A phenylalanine on a strand, flanked by a leucine and a second phenylalanine, is the landmark of this site on an OmpA family protein from Sphingomonas. Around it lie helices and loops that mix charged and nonpolar side chains.

Target sequence: MAADLATAQPPIDMLFFDWGRTELRPETLPLLDAVAARWTSEGGRLAIDGYSDRSGSAATNRRITVRRLSGITAALVARGVPRTSIIPRPHGEQDAPVPTEDGVREVQNRRVELRLTP

The starting design is a helical minibinder of 83 residues: MSEAERISRKYNRYLLLFFRYLAGIIPLHPTREPPLNEEEKEEAKEFLKDKRERKKMVKFFRLQSPELADYLEEVFKKYDKAQ

A model of the two together, with the target as the first chain:
């Protein structure tokens, strides 16, 4: 039950994106250095959950989310995290952290959450 | 722990606290996360008083998302007017 998992770990980091952008800004790379270093120290799996807002079509939003996760995955692999240890979860506009009506831009939802799990 | 990780962890935590706290005070879409407990509410209130830290937080998020940074500035202005 989600309530019984209330002590579930928060994300170890989050990355946010402007509307329609899928590429990482160079200024975010030190954050991924830190995430990779943490994986190197602790092992386990890196779950990366991607979300979008509902301002595009569901298909477009899913495609954007997949591209964001692909870029993050490539950056982590380049930093020594095995691809098999990375679990991308492209939610698109589904299960958004901030529920909204269709068509609504919500910057809080344009994010990727990174979690390290055993 | 790197300086980048420390800063990121700090401001990501406050970002999540703010949107949960402010949804009852200014018009924001509420999150699906549970309401803050009293300790978390006090933590959010104390940070919101520190306008210097708010500016640093906005600068941090501008590096990855200018739209989030602009949104935060707007949110902080609405909060200040509601006080």
């Amino acid at each position: 039950m989600a309530a019984d998992l209330a002590t579930a770990q928060p994300p170890i980091d989050m990355l946010f994106f402007d509307w329609g952008r899928t590429e990482l800004r160079p200024e975010t790379l030190p954050l991924l250095d830190a995430v990779a270093a943490r994986w190197t120290s602790e092992g386990g799996r890196l779950a990366i959950d991607g979300y979008s807002d509902r301002s595009g079509s569901a298909a477009t939003n899913r495609r954007i989310t997949v591209r964001r996760l692909s870029g993050i995955t490539a950056a982590l692999v380049a930093r020594g995290v095995p691809r098999t240890s990375i679990i991308p979860r492209p939610h698109g506009e589904q299960d958004a952290p901030v529920p909204t009506e269709d068509g609504v831009r919500e910057v809080q939802n344009r994010r990727v959450e990174l979690r390290l799990t055993p | 722990m790197s300086e980048a990780e420390r800063i990121s962890r700090k401001y990501n935590r406050y970002l999540l606290l703010f949107f949960r706290y402010l949804a009852g005070i200014i018009p924001l879409h509420p999150t699906r996360e549970p309401p803050l407990n009293e300790e978390e509410k006090e933590e959010a209130k104390e940070f919101l008083k520190d306008k210097r830290e708010r500016k640093k937080m906005v600068k941090f998020f501008r590096l990855q998302s200018p739209e989030l940074a602009d949104y935060l500035e707007e949110v902080f202005k609405k909060y200040d007017k509601a006080q």

Every structure and outcome here is computed, and none has been checked by experiment. Each variant is made from the reference, the best design so far, and compared with it. Its swaps are discarded unless it becomes the new reference. Swaps always concern the binder, and target residues are labelled as such.

In helix 1, N12 hydrogen-bonds to target D13 and rests on target M14. In a loop, P30 grazes target V98 and P99, while R32 bonds to the backbone of target A96 and P97 and lies against target P97 and P99. What do N12H, P30K and R32G do together?

Result: The variant is predicted to be damaging. H12 keeps its partners and adds a bond to the backbone of target M14, and K30 only brushes target P97. G32 has no lasting contact, so a lost loop anchor is a plausible cause, though no swap is isolated.

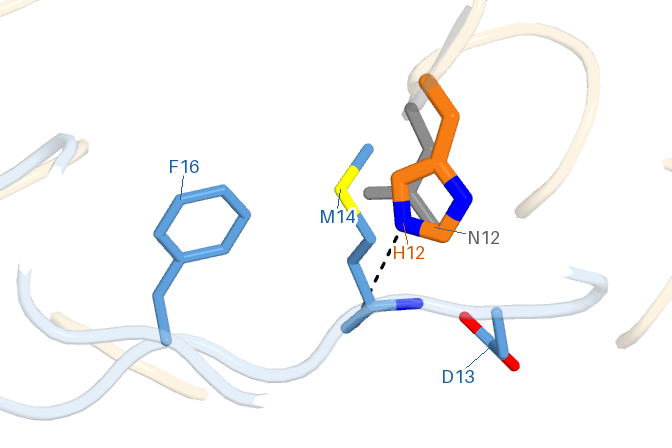
N12H beside target D13, M14 and F16, with the old side chain gray, the new one orange and target residues blue. Each close-up shows one of several predicted models, with close polar atoms joined by dashes; only those that persist from model to model count as bonds in the text.

Binder L15, in helix 1, leans on target F16. How does L15F fare?

Result: This swap is predicted to be advantageous and enters the reference. F15 reaches target M14 and Q108 as well as F16. Binder Y71 gains a hydrogen bond to target Q108, although Q64 stops packing against target F16. The broader ring probably fills this largely nonpolar patch more completely.

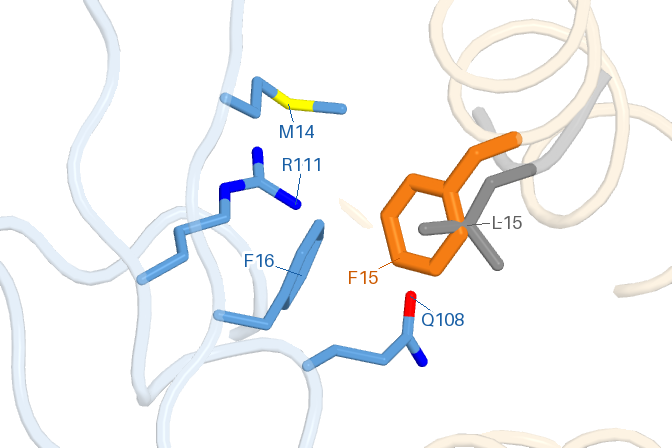
L15F with target M14, F16, Q108 and R111.

S8 in helix 1 hydrogen-bonds to target D13, F15 covers target M14, F16 and Q108, and R32 holds target D95, A96, P97 and P99. What follows from S8R, F15Q and R32K?

Result: The combination is predicted to be severely damaging. R8 forms a salt bridge with target D13, but Q15 touches only target F16, and K32 gives up target D95 and A96. The new charge pair, and another between E33 and target R111, apparently cannot repay those losses.

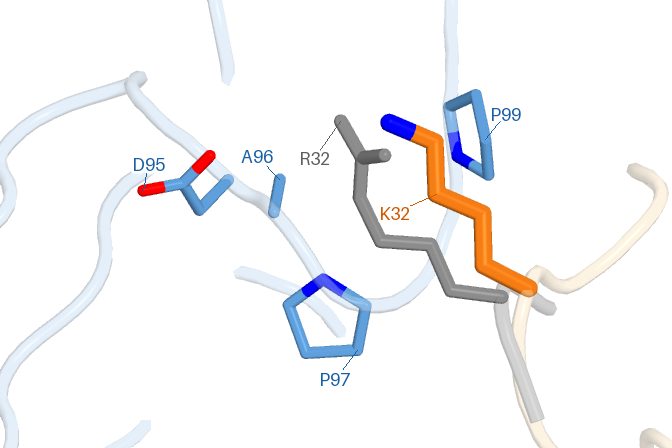
R32K with target D95, A96, P97 and P99.

A4 in helix 1 skims target P30 and L31. In helix 4, L68 touches target F16 and V107, and Y71 meets target V107 and Q108. What happens with A4F, L68F and Y71P?

Result: These swaps are predicted to be highly damaging. The binder cannot be placed reliably, so there are no new contacts to interpret. Proline lacks the backbone NH that a helix needs and may disrupt helix 4, but either added ring could contribute.

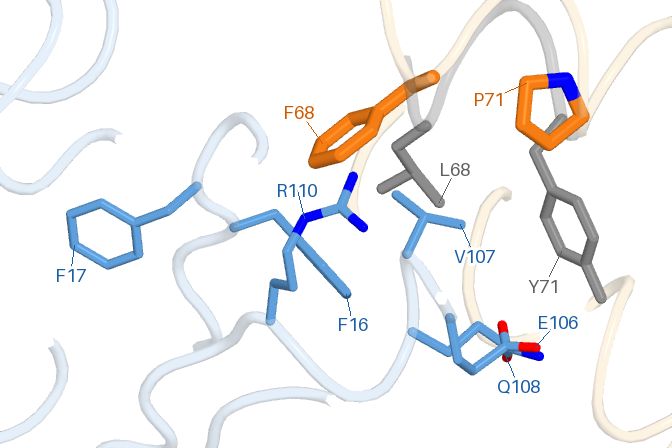
L68F and Y71P with target F16, F17, E106, V107, Q108 and R110.

D80, in helix 4, makes no persistent contact with the target. Does D80E matter?

Result: It is predicted to be tolerated, with little change. E80 also stays clear of the target and keeps the same charge.

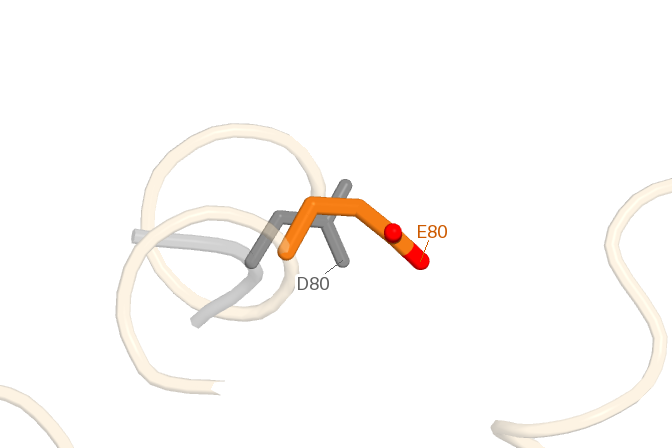
D80E, with no target residue near enough to draw.

F61 in helix 3 sits against target F16. What is the effect of F61M?

Result: Methionine here is predicted to be damaging. It still touches target F16, so the contacts alone do not explain the decline. A flat, rigid ring may suit that aromatic partner better than a flexible chain does.

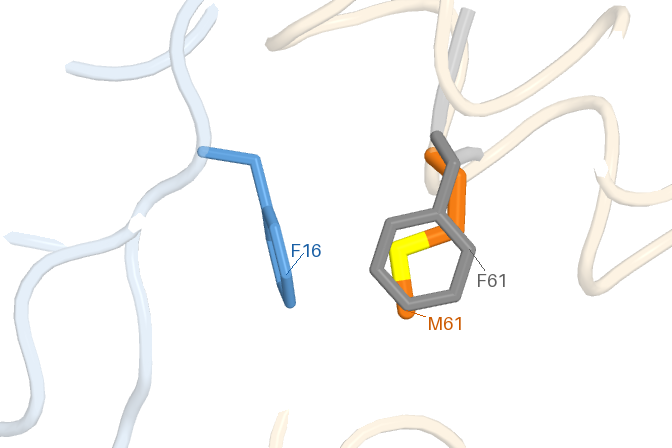
F61M with target F16.

R9 in helix 1 lies close to another positive residue, target R38. How does R9N compare?

Result: The swap is predicted to be neutral. N9 removes the like-charge pairing and lightly brushes target I12, which suggests that the repulsion costs little.

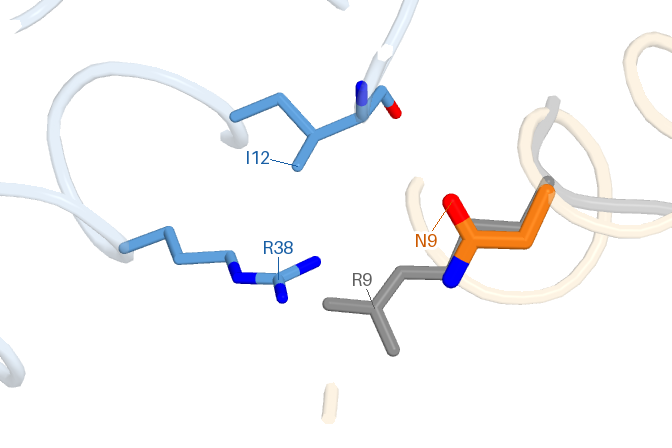
R9N with target I12 and R38.

R9 still neighbours target R38, while R32 rests on target D95 and P99 and bonds to the backbone of target A96 and P97. What about R9N with R32Q?

Result: The pair is predicted to be damaging. N9 again grazes target I12, and Q32 keeps only target P99. Since R9N alone is neutral, R32Q is the likely cause, probably through the loss of hydrogen bonds to the target loop.

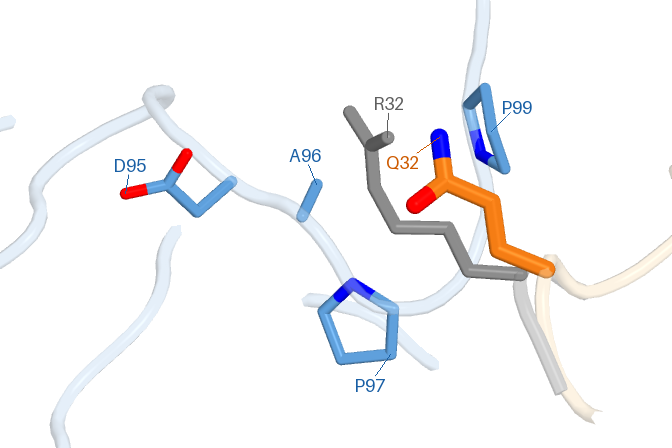
R32Q with target D95, A96, P97 and P99.

E5, in helix 1, lies against target A34 in this reference. What does E5L bring?

Result: Leucine is predicted to be damaging. It touches the same alanine, leaving no obvious explanation in the contacts. Glutamate pairs with target R38 in the starting design, so its charge may be useful here.

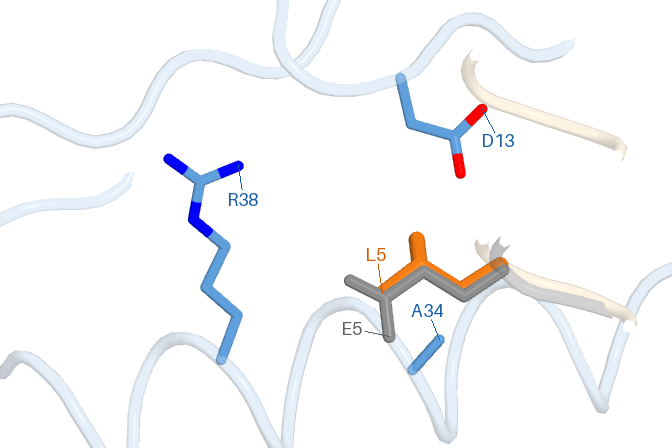
E5L with target D13, A34 and R38.

L68 in helix 4 contacts target F16 and V107. How does L68F do on its own?

Result: The single swap is predicted to be damaging. F68 keeps both partners, and contacts even appear elsewhere, including S65 with target F17. These do not account for the outcome, though the ring may fit the space less comfortably than leucine.

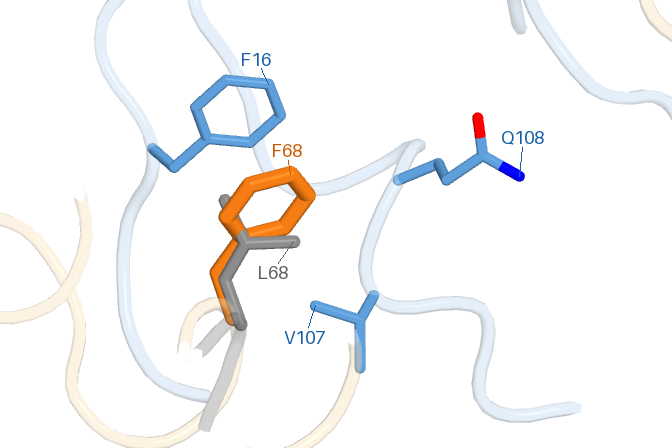
L68F with target F16, V107 and Q108.

A4 grazes target P30 and L31, and E5 touches target A34. S65, in the loop before helix 4, rests on target F16 and hydrogen-bonds to target D18. Where do A4L, E5A and S65T lead?

Result: Together they are predicted to be damaging. L4 settles onto target P30 and L31, A5 makes only glancing contact, and T65 keeps the bond to target D18. However, F60 loses target L31, and E67 loses its packing and backbone bond with target D18. Added bulk may displace neighbours, and the missing charge at position 5 may also count.

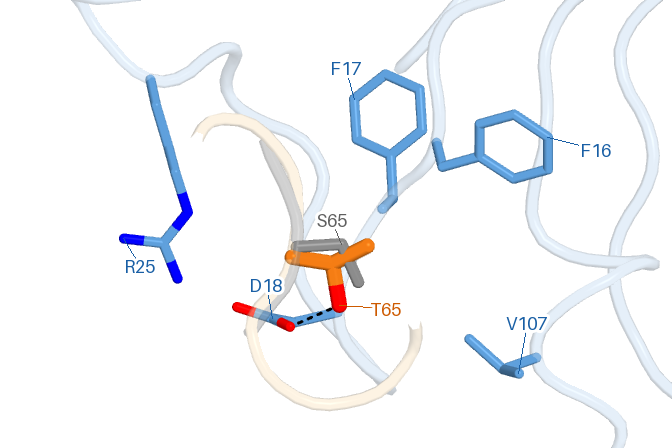
S65T with target F16, F17, D18, R25 and V107.

Loop residue H29 touches target T100. In helix 3, F61 meets target F16 and L63 meets target E27. What comes of H29R, F61Y and L63M?

Result: The variant is predicted to be advantageous, and all three swaps join the reference. R29 lies along target V98 and T100 and forms a salt bridge with target E106. Y61 keeps a ring on target F16, while M63 spans target E27 and L31 and bonds through its backbone to target R25. The charge pair and wider packing could both help, but their shares cannot be separated.

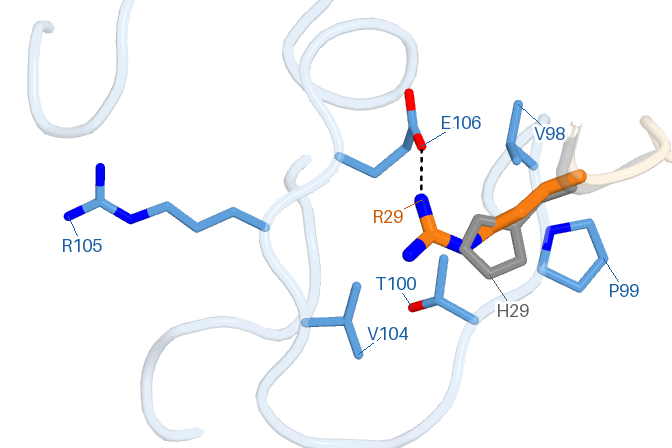
H29R with target V98, P99, T100, V104, R105 and E106.

F15 covers target M14, F16 and Q108. Q64, in helix 3, touches target L15 and T28 and hydrogen-bonds to the backbone of target F16. How do F15M and Q64L perform?

Result: They are predicted to be damaging. M15 retains only target F16, and L64 shifts to target R25 and E27. Leucine's side chain cannot hydrogen-bond to the strand, and methionine covers less of the patch, so either could be responsible.

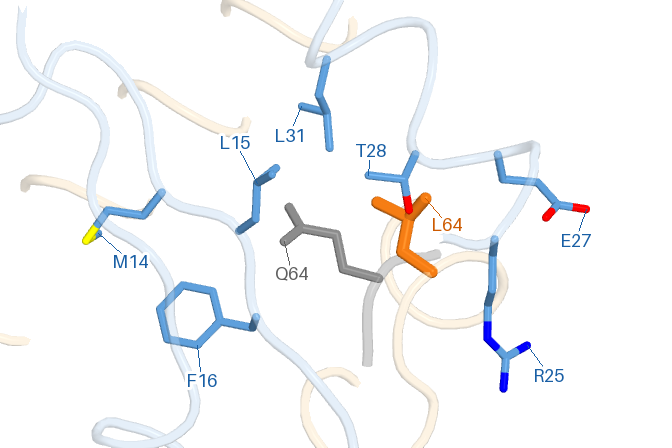
Q64L with target M14, L15, F16, R25, E27, T28 and L31.

V75 in helix 4 has no regular partner on the target. What does V75I change?

Result: Isoleucine is predicted to be tolerated, without clear gain. It too stays off the target, where an extra carbon presumably matters little.

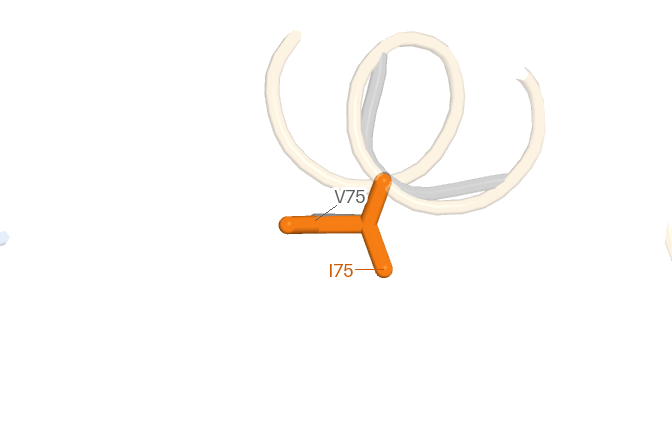
V75I, with no target residue close enough to show.

N12 engages target D13 and M14, R29 contacts target V98, T100 and E106, and Q64 bonds to the backbone of target F16. What is the outcome of N12F, R29E and Q64Y?

Result: This set is predicted to be strongly damaging. F12 spreads over target P11 through M14 but loses the hydrogen bond. E29 keeps only target V98, and Y64 leaves the strand for target E27, T28 and L31. Each swap removes a polar interaction, and the new packing seems a poor substitute.

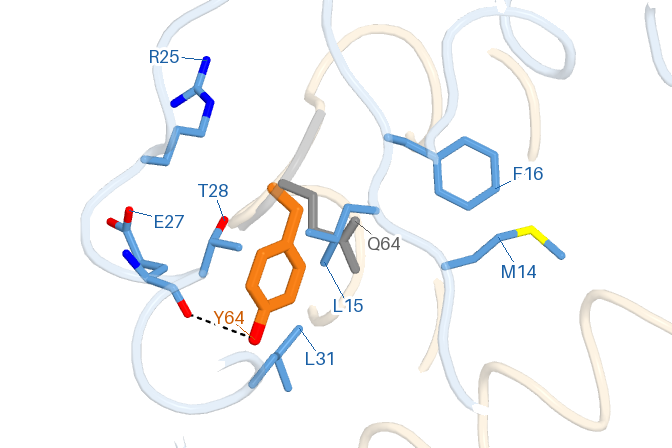
Q64Y with target M14, L15, F16, R25, E27, T28 and L31.

K56, in helix 3, lacks any sustained target contact. Does K56L make a difference?

Result: The change is predicted to be neutral. L56 finds no partner either, suggesting that the interface does not depend on this charge.

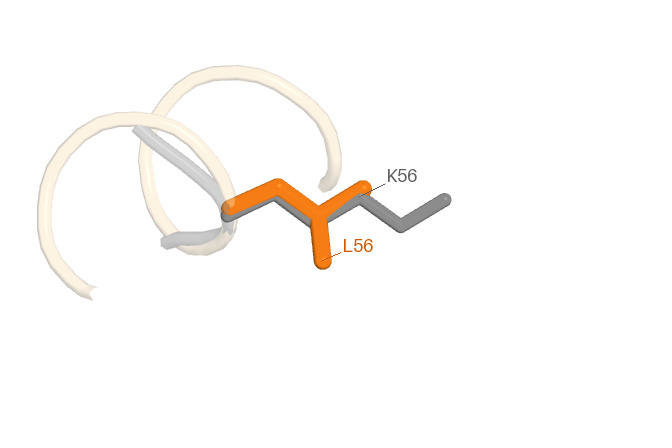
K56L, with no target residue within drawing range.

F15 lies on target M14, F16 and Q108, while R29 touches target V98 and T100 and pairs with target E106. What happens with F15E and R29N?

Result: The two are predicted to be severely damaging. E15 gains a salt bridge with target R111 but keeps only target F16 of its former partners, and N29 scarcely reaches the target loop. Placing a charge on a nonpolar patch while losing the arginine's salt bridge probably outweighs the gain.

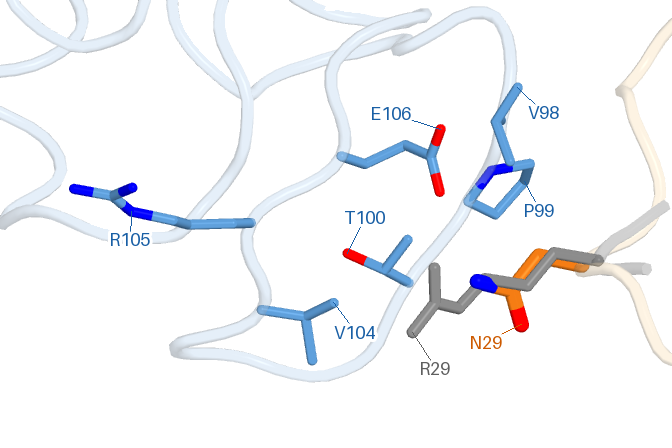
R29N with target V98, P99, T100, V104, R105 and E106.

Neither E33, in the loop, nor E46, in helix 2, touches the target consistently in this reference. How do E33G and E46K fare?

Result: The pair is predicted to be advantageous and is carried into the reference. Neither new residue makes a lasting contact, but the backbone of R29 now bonds to target Q108 and T31 meets target P97, while R32 stops packing against target D95. The effect looks indirect. Glycine may let the loop settle differently, or the more positive overall charge may help.

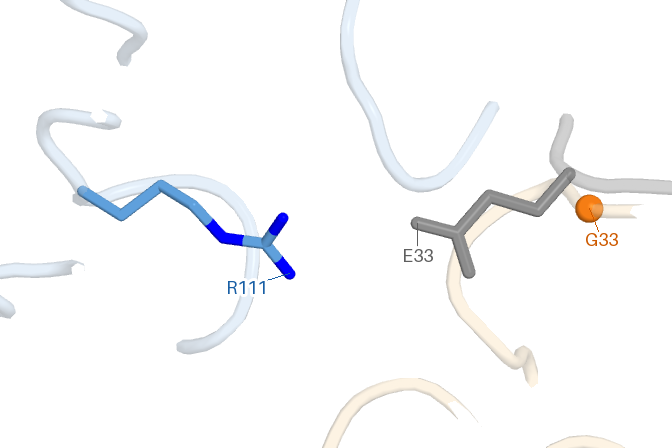
E33G with target R111.

E5 now forms a salt bridge with target R38, and M63 touches target E27 and L31. Q64 meets target L15 and T28 and bonds to the backbone of target F16. What do E5Q, M63F and Q64L do?

Result: The variant is predicted to be highly damaging. Q5 rests on target A34 without the salt bridge, F63 keeps only target E27, and L64 trades the strand for target E27, T28 and L31. F60 also loses target L31, and E67 its bond to target W19. The lost polar links likely add up, though no single swap can be blamed.

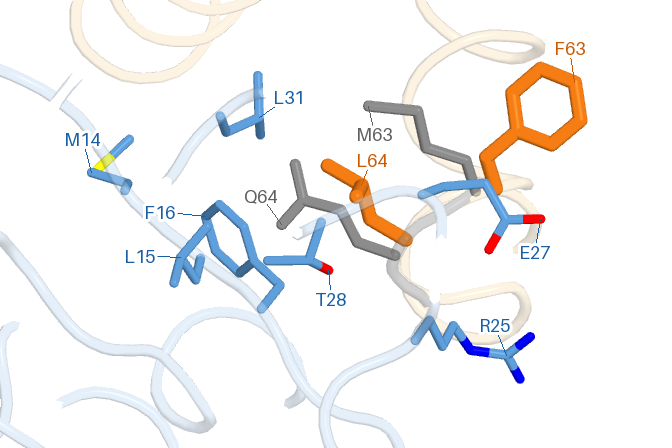
Q64L and M63F with target M14, L15, F16, R25, E27, T28 and L31.

The best design overall carries L15F, H29R, E33G, E46K, F61Y and L63M. It is predicted to be far better than the start, and its interface is modelled with confidence.

Final sequence: MSEAERISRKYNRYFLLFFRYLAGIIPLRPTRGPPLNEEEKEEAKKFLKDKRERKKMVKFYRMQSPELADYLEEVFKKYDKAQ

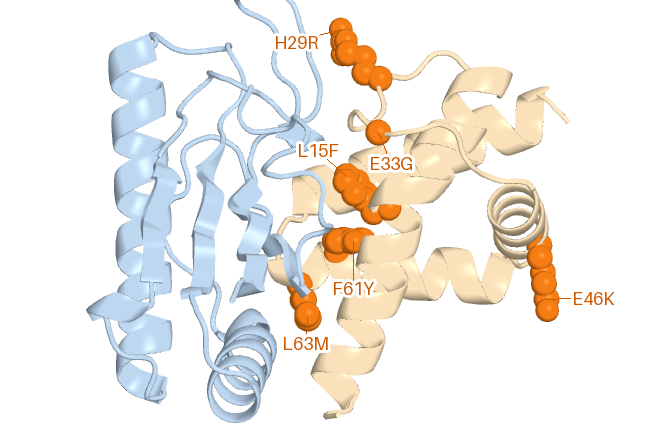
The whole final complex, with the target pale blue, the binder pale orange and side chains that differ from the start as orange spheres.

The predictions favor a binder that surrounds target F16 with well-fitted, largely nonpolar side chains: phenylalanine at position 15, an aromatic ring at 61, and leucine rather than phenylalanine at 68. Single swaps support each of these preferences. Binder Y71 extends the patch to target V107 and Q108, while F60 and M63 cover target L31.

Around that core, they favor specific polar partners: arginine at 32 for the target loop's backbone, arginine at 29 for target E106, glutamine at 64 for the backbone of target F16, and glutamate at 5 near target R38. Binder S8 and N12 bond to target D13, and S65 and E67 to target D18. Much of this evidence comes from combined swaps and is less certain, as is the separate value of G33 and K46.

The predictions disfavor trading those polar links for hydrophobic bulk, giving up the ring at 15 and, probably, putting proline in the middle of helix 4. The swaps tried at 9, 56, 75 and 80 make little difference, and a new salt bridge does not rescue a variant that gives up established contacts.